The target is a cyclase family protein.

Target sequence: MTGDQDRRMSQLLAGSPKNWGRWGPNDQVGALNFLTNAEVLRGVRAIRQGKVITCGELIASPTGDPIFPSRTQPKRSNTQDRGDYDSGRLKPLPGGAQYADDQITMFLQGSTQYDALGHVWYEDQIWNGYPASETIGGMNKASIEPIAERGIVGRGVLLDMAAYKGKFALEKGDTLGLEDILGAAKKQGVTIEKHDVLCMRIGFLQLLHTQGPQKFYADFNEPGMIYSPELVDWFHKMEIPALCTDTISNEMDFDPETGMQVTLHCALMRNLGITFNEICNFEALAKDCHADGQWDFLYVAAPLKVHQGTGSPVNVVAIK

Starting binder sequence: SYTFAEILSNMTKEQLESYLSELQFQLRELRRLSGDDPSDMEQINIRVIERRIEKVEEALAAL

Predicted structure:
Amino acid sequence: MTGDQDRRMSQLLAGSPKNWGRWGPNDQVGALNFLTNAEVLRGVRAIRQGKVITCGELIASPTGDPIFPSRTQPKRSNTQDRGDYDSGRLKPLPGGAQYADDQITMFLQGSTQYDALGHVWYEDQIWNGYPASETIGGMNKASIEPIAERGIVGRGVLLDMAAYKGKFALEKGDTLGLEDILGAAKKQGVTIEKHDVLCMRIGFLQLLHTQGPQKFYADFNEPGMIYSPELVDWFHKMEIPALCTDTISNEMDFDPETGMQVTLHCALMRNLGITFNEICNFEALAKDCHADGQWDFLYVAAPLKVHQGTGSPVNVVAIK
Amino acid sequence: SYTFAEILSNMTKEQLESYLSELQFQLRELRRLSGDDPSDMEQINIRVIERRIEKVEEALAAL
């Protein structure tokens, strides 16, 4: 007897657009191909003051990192320090110099991060139609490595969705759609242009930072965008190269109508090649944008060049 | 917005059983990787997965 196969993702997305083959059969960077040299220069023109604002979360935070619940926390430890010289385990280098070293163990999908395009799939195919067997033992196609080699630089636009809704932060289960995106842009007086890196402040990390991890994870249902055909078509038409939010998955955890997870990962990342930048901290950037009314900036992200990696930590830089 | 229980109520028995199997795998791996002395935050994350398992088991029992 054949077992039941859950084909709801295939059924839902059967008519959804794909960018597969748009940049050839061997492409591994997807929608980042839209970020041409001209787009980098367009991003540079958003710099008005030379302000540098970083959007990374602290890795291995003493109060816990805001990661997907099935992943382990980053662990940093010293391998040597002053104590090893004090105890006599180590002697100074010739000339008398001493040093400290450390190491970290973490999920590449932990903390502020970029996903590899091969991170999520359905129907046994990752980005650009590569077979999902390419992920076995190490990601041989559509890993983070080609994305990291290229880097992500262009014009970023921040939408403060919490402020648009009149809230300090969106709450568990709150949903966003295309109408909210367009409305927030209008209210902020910023135009979302083709090839813009779209950044959205949900504010949800503030629950962790102000009320702690027990409150943050209680009845966990991260707020965010929900799937609709018109939302996906808009991302496709606008040729958005990357989606960046301050939430763990850039979308609501469960689709409230279908009960499926990662629908926008499938529709936007797997099918359109849009890279996801997750767990950004947009509080400092949003504060600055509210203060001067400028919502665009040069977006700079340099994921680590991790061989065969499924993702990479990143400390995003906004320059405005 | 929908509660997690409401989302589960729309799943078939086979979908719930498949999801339960996935959650059980996630829990085993999370415990293995966290080790014998998990941090406070790791214990919180383990409890999140445990509570999702409980909710799925409740949904299955109601069928």

All structures and outcomes here are computed predictions, not verified by measurement.

## Design 1

Are the binder edits Q15M and N45H likely to hurt the interaction?

No, they are predicted to help. Asn45 touches only target Pro69, whereas His45 also reaches Ile67 and Tyr217 and hydrogen-bonds to Gln73 and the Pro69 backbone. Its ring may suit this partly polar site. Met15 keeps glutamine's contact with target Arg8 and adds Gly259 and Met260. Either edit could be responsible, and both enter the parent sequence, on which later edits are made.

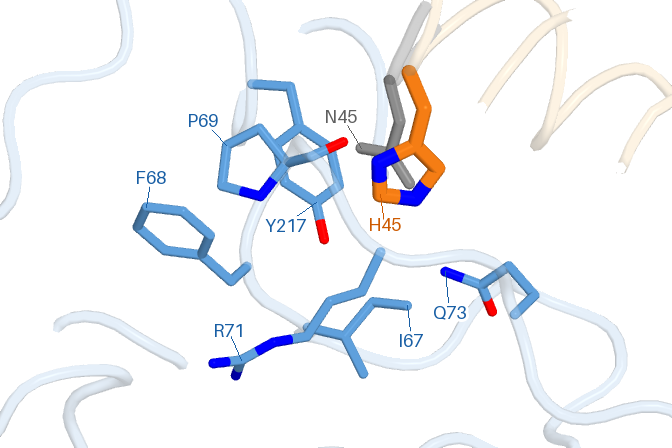
N45H, with the old side chain gray, the new one orange, and target residues including Ile67, Pro69, Gln73 and Tyr217 blue. The close-ups each come from a single predicted structure, whose polar contacts are dashed; the text counts only contacts that most of the models share.

## Design 2

How do N10K, M41V and E42N affect recognition of the target?

Predicted recognition is essentially unchanged. Lys10 adds contact with target Glu257, but the shorter Val41 loses target Tyr217. Asn42 trades a salt bridge to target Lys75 for a hydrogen bond to the Gln73 backbone. Gains and losses may cancel, and the parent sequence stays.

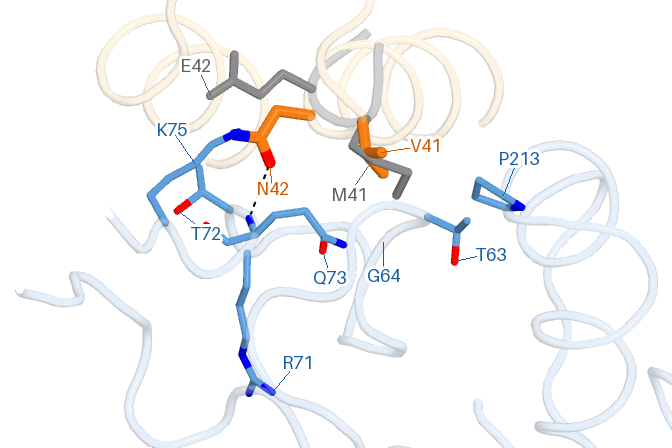
M41V and E42N near target Gly64, Gln73, Lys75 and Pro213.

## Design 3

Might a design with M41R, H45L, I49L and K55Q bind more poorly?

Yes, poorer binding is expected, so it is dropped. Leu45 keeps histidine's packing partners, but its side chain cannot hydrogen-bond. Arg41 leaves target Gly64, Pro213 and Tyr217 for Pro62 and Thr63. Leu49 loses target Pro69, and Gln55 loses the salt bridge to target Asp219. Any of these could contribute.

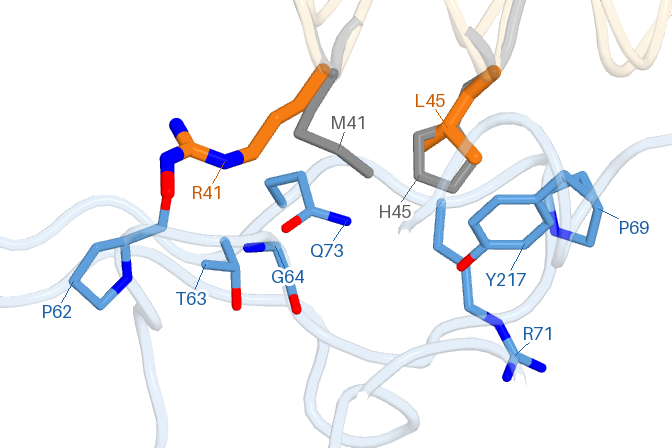
H45L and M41R near target Pro62, Pro69, Gln73 and Tyr217.

## Design 4

Is a design with S1Q, E14I and R52A worse at binding than the parent sequence?

Yes, it is predicted to be worse and is discarded. Ala52 loses arginine's hydrogen bond to the target Phe220 backbone, a plausible cost. Gln1 bonds to the target Lys172 backbone instead of Asp174, and Ile14 gives up a marginal contact with target Arg8.

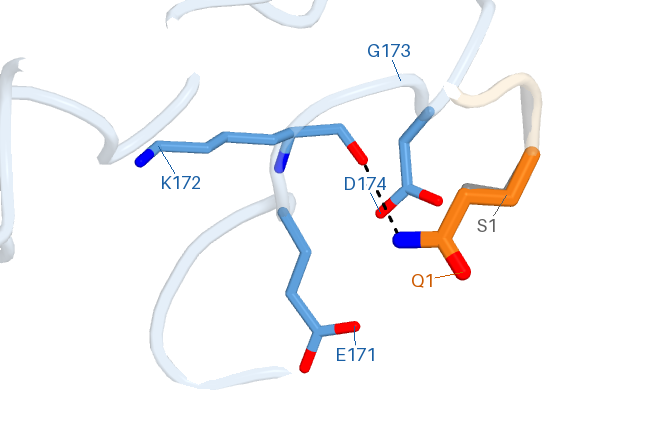
S1Q beside target Lys172, Gly173 and Asp174.

## Design 5

Are S1G, N10K, E42D and Q43K likely to hurt the interaction?

No, they are expected to help, and all are kept. Gly1 loses the hydrogen bond to target Asp174, while Lys10 exchanges one to target Pro256 for contact with Glu257, whose charge may suit it. Asp42 preserves the salt bridge to target Lys75, and position 43 stays off the interface. Binder Arg52 gains a salt bridge to target Asp253, but no single cause stands out.

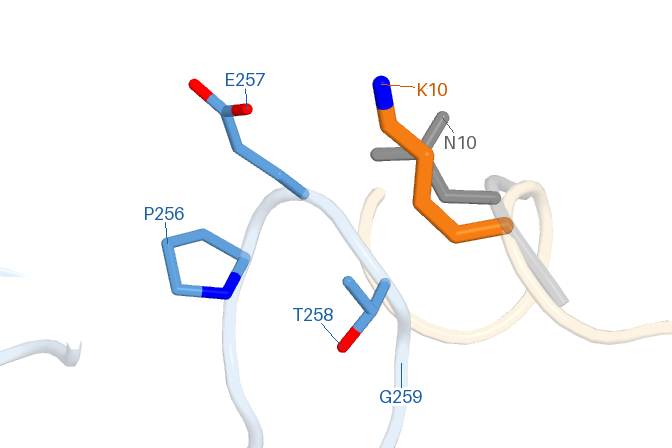
N10K beside target Pro256 and Glu257.

## Design 6

What do K10R, E14Y and I44Y do to recognition?

Predicted recognition suffers, so none is kept. Arg10 adds a hydrogen bond to target Pro256 and Tyr14 reaches target Asp6, but Tyr44 loses isoleucine's contact with target Tyr217. The larger ring may fit poorly against this target helix.

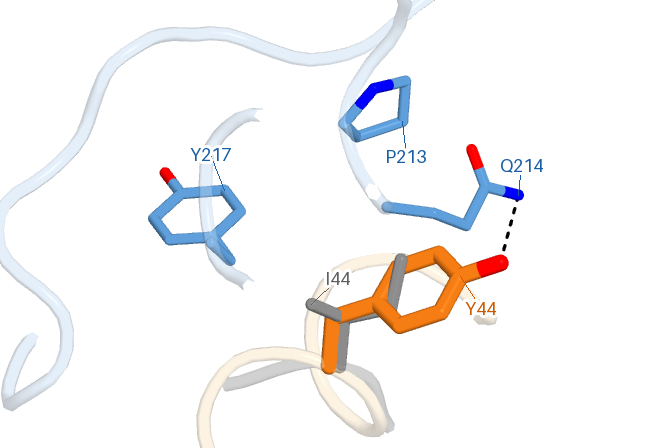
I44Y against target Pro213, Gln214 and Tyr217.

## Design 7

Might E14A, D42N and E58A weaken binding?

No, similar binding is expected, and the parent sequence stands. Neither replaced glutamate has a firm target contact. Asn42 again swaps the salt bridge to target Lys75 for a bond to the Gln73 backbone, suggesting that charge is dispensable here.

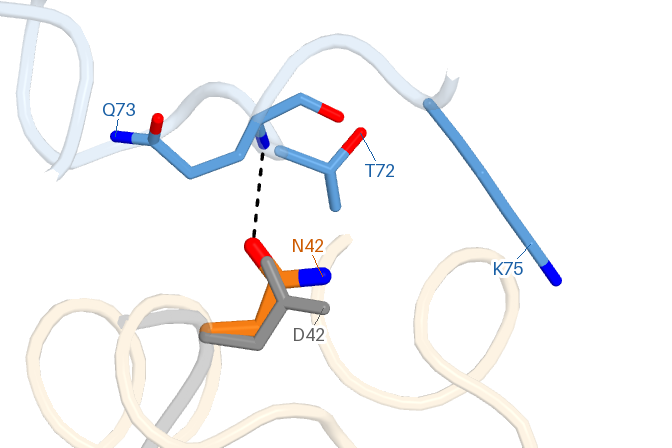
D42N near target Thr72, Gln73 and Lys75.

## Design 8

Does a design with E22L, Q26I and L33H bind worse than the parent sequence?

Yes, its modelled binding is worse, and it is set aside. His33 keeps target Thr72 but loses Phe107 and a backbone hydrogen bond to Lys75. Leucine probably suits the nonpolar phenyl ring better. Ile26 still meets target Ser70, and Leu22 loses only a faint contact with target Gln261. Binder Leu30 also loses target Ser70 and Arg71.

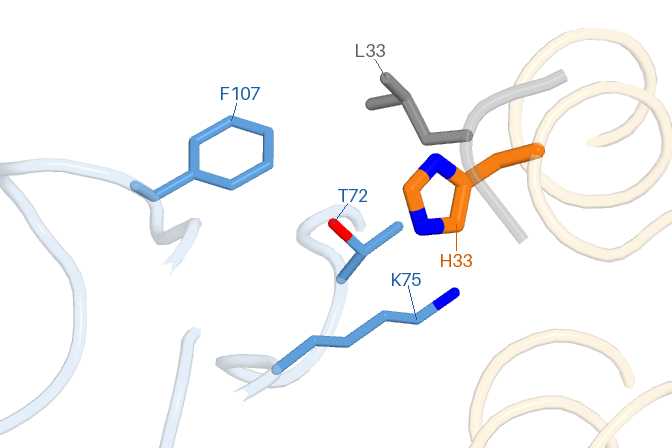
L33H near target Thr72, Lys75 and Phe107.

## Design 9

Are I7V, E14W, L33V and R52Y likely to harm the interaction?

Yes, harm is predicted, and none carries forward. Val33 also loses target Phe107 and Lys75. Tyr52 rests against target Pro69 and Phe220 and bonds to the Tyr217 backbone, but forfeits arginine's bonds to Phe220 and Asp253. Val7 retains target Phe254, and Trp14 reaches the target's N-terminus. The new contacts apparently fail to offset the losses.

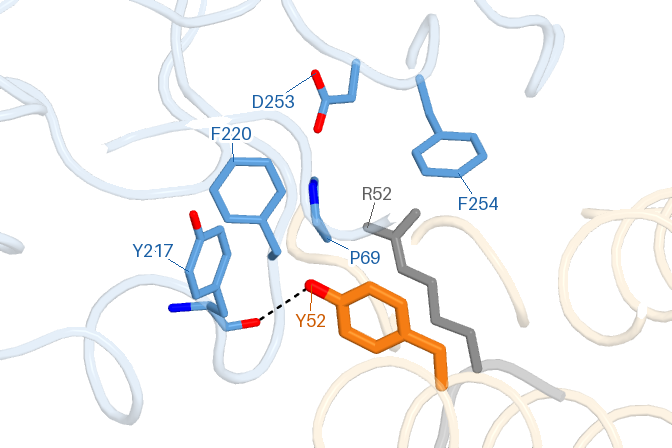
R52Y among target Pro69, Tyr217, Phe220 and Asp253.

## Design 10

How does recognition respond to F4L, I7M and M41I?

It looks much the same in the prediction, so the parent sequence remains. Leu4 and Met7 still cover target Phe254, with Met7 adding Pro256. Ile41 exchanges target Pro213 for Thr63. These sites seem to tolerate hydrophobic swaps.

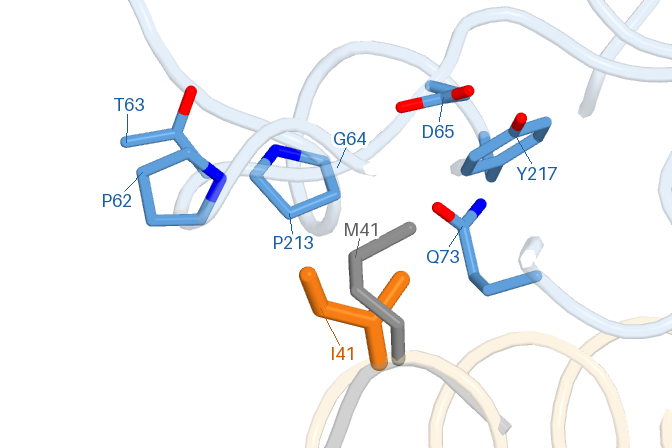
M41I near target Thr63, Gly64, Gln73 and Pro213.

## Design 11

Might L30H and A62K give poorer binding?

No, comparable binding is expected, and neither is adopted. His30 keeps leucine's contact with target Ser70, adds Thr72 and hydrogen-bonds to the Arg71 backbone. Meanwhile, binder His45 loses its bond to target Gln73 and binder Ile49 leaves target Pro69, perhaps cancelling the gain. Position 62 makes no lasting contact.

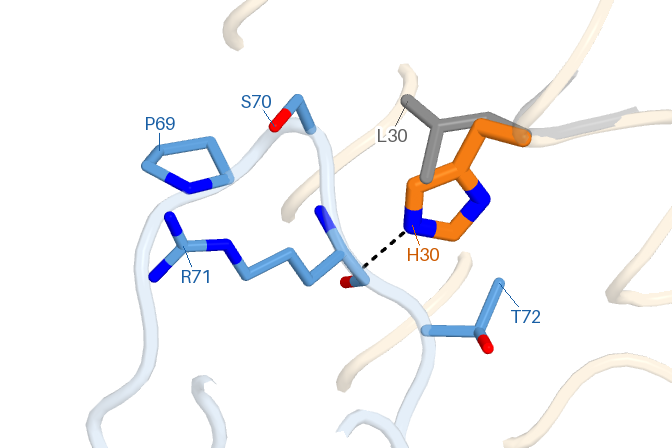
L30H beside target Ser70, Arg71 and Thr72.

## Design 12

Is a design with S18A, L30H and K55Q a weaker binder than the parent sequence?

No, it is predicted to be stronger and becomes the parent sequence. His30 now bonds to the backbones of target Pro69 and Arg71, which leucine's side chain cannot do, and binder His45 also bonds to that arginine's backbone. Ala18 loses a glancing contact with target Gly3, and Gln55 loses the salt bridge to target Asp219. The added bonds may help, but given design 11, L30H alone cannot take the credit.

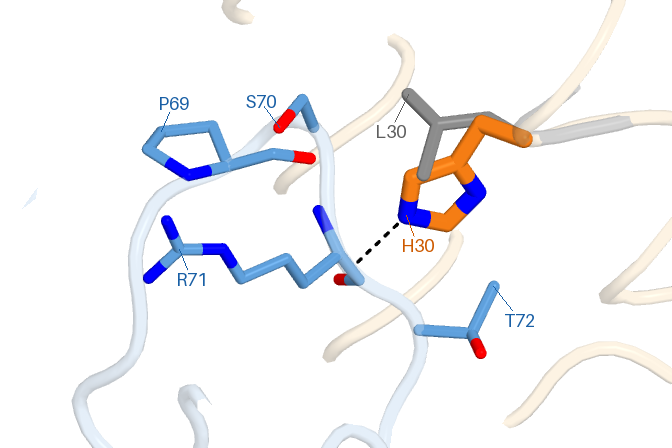
L30H along target Pro69, Ser70, Arg71 and Thr72.

## Design 13

Are K10N and M15Q likely to hurt the interaction?

Yes, restoring these starting residues is predicted to hurt, so Lys10 and Met15 stay. Asn10 trades target Glu257 for a bond to the Pro256 backbone. Gln15 keeps target Arg8 but loses Gly259 and Met260. Together with design 1, this suggests that methionine's packing matters, although neither design isolates it.

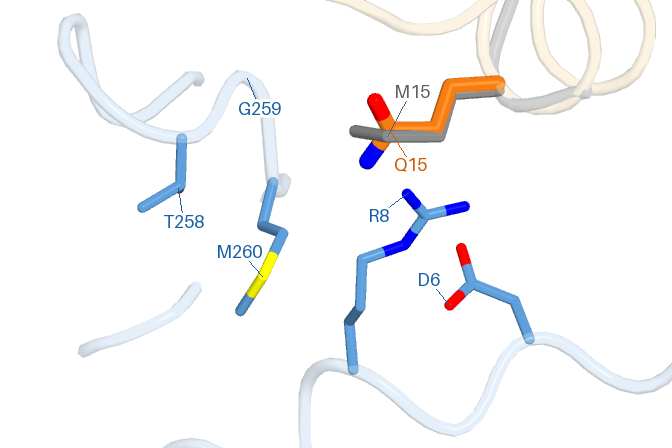
M15Q near target Arg8, Gly259 and Met260.

## Design 14

What effect do S9T, Q26H and I53M have on recognition?

Predicted recognition improves, and all are retained. His26 touches target Ser70 just as glutamine does, while positions 9 and 53 remain off the interface. Binder Thr12 gains a hydrogen bond to target Arg8, and binder Met11 loses target Phe254. The contacts do not clearly explain the gain.

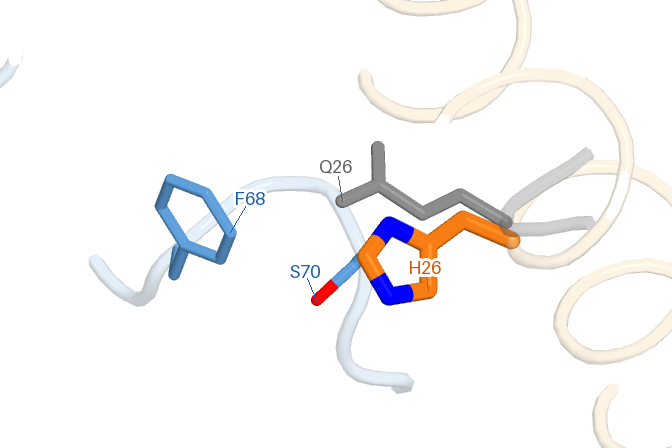
Q26H beside target Phe68 and Ser70.

## Design 15

Might a design with Y19R, L33R, D42N and I44V bind more poorly?

Yes, far poorer binding is expected, and it is rejected. Arg19 and Arg33 keep their predecessors' contacts with target Phe254 and Phe107, respectively, but charge may be costly at these nonpolar sites, even with Arg33 bonding to the target Ser70 backbone. Val44 loses target Gln214, Asn42 adds target Thr72, and binder His30 loses its bond to target Pro69.

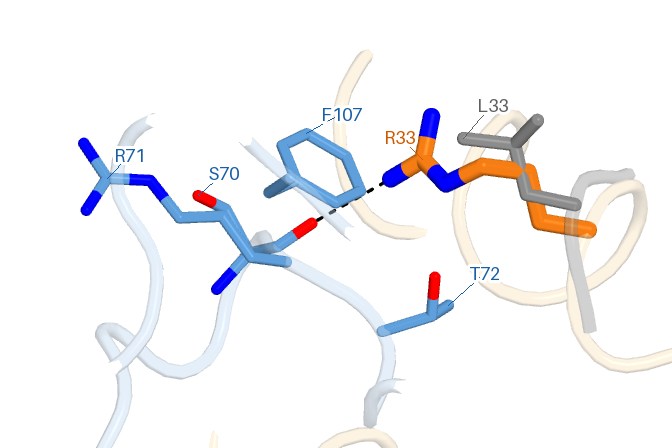
L33R near target Ser70, Thr72 and Phe107.

## What the predictions favor

Design 14 is the best overall, with far better predicted binding than the start and a confidently modelled interface.

Final binder sequence: GYTFAEILTKMTKEMLEAYLSELQFHLREHRRLSGDDPSDMDKIHIRVIERRMEQVEEALAAL

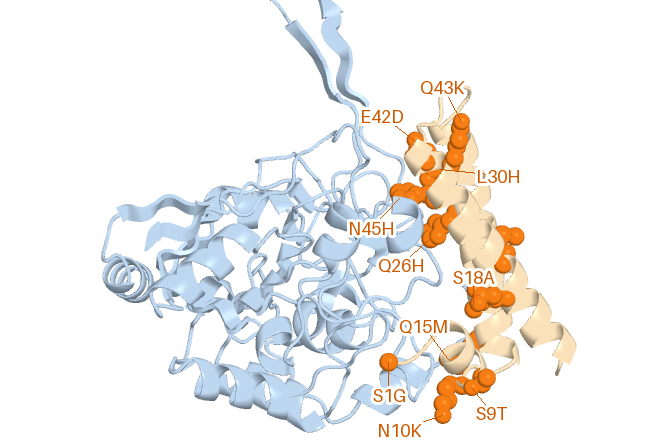
The final complex, with the target pale blue, the binder pale orange and side chains that differ from the start as orange spheres.

Because the edits come in groups, preferences at individual positions are inferences. The predictions favor side chains that both pack and hydrogen-bond along the target's Ile67 to Gln73 loop, as binder His30 and His45 do.

Around these, they favor hydrophobic binder residues: Leu33 against target Phe107, Met15 against target Gly259 and Met260, positions 4, 7 and 19 around target Phe254, and positions 41, 44 and 48 near target Tyr217. Binder Arg52 appears worth keeping for its bond to the target Phe220 backbone, while position 42 accepts an acid or an amide.

The edits to avoid are those seen only in designs with weaker predicted binding, especially replacing Leu33 or Arg52, putting arginine at 19 or 41, placing tyrosine at 44, and removing the side-chain hydrogen bonding at 45.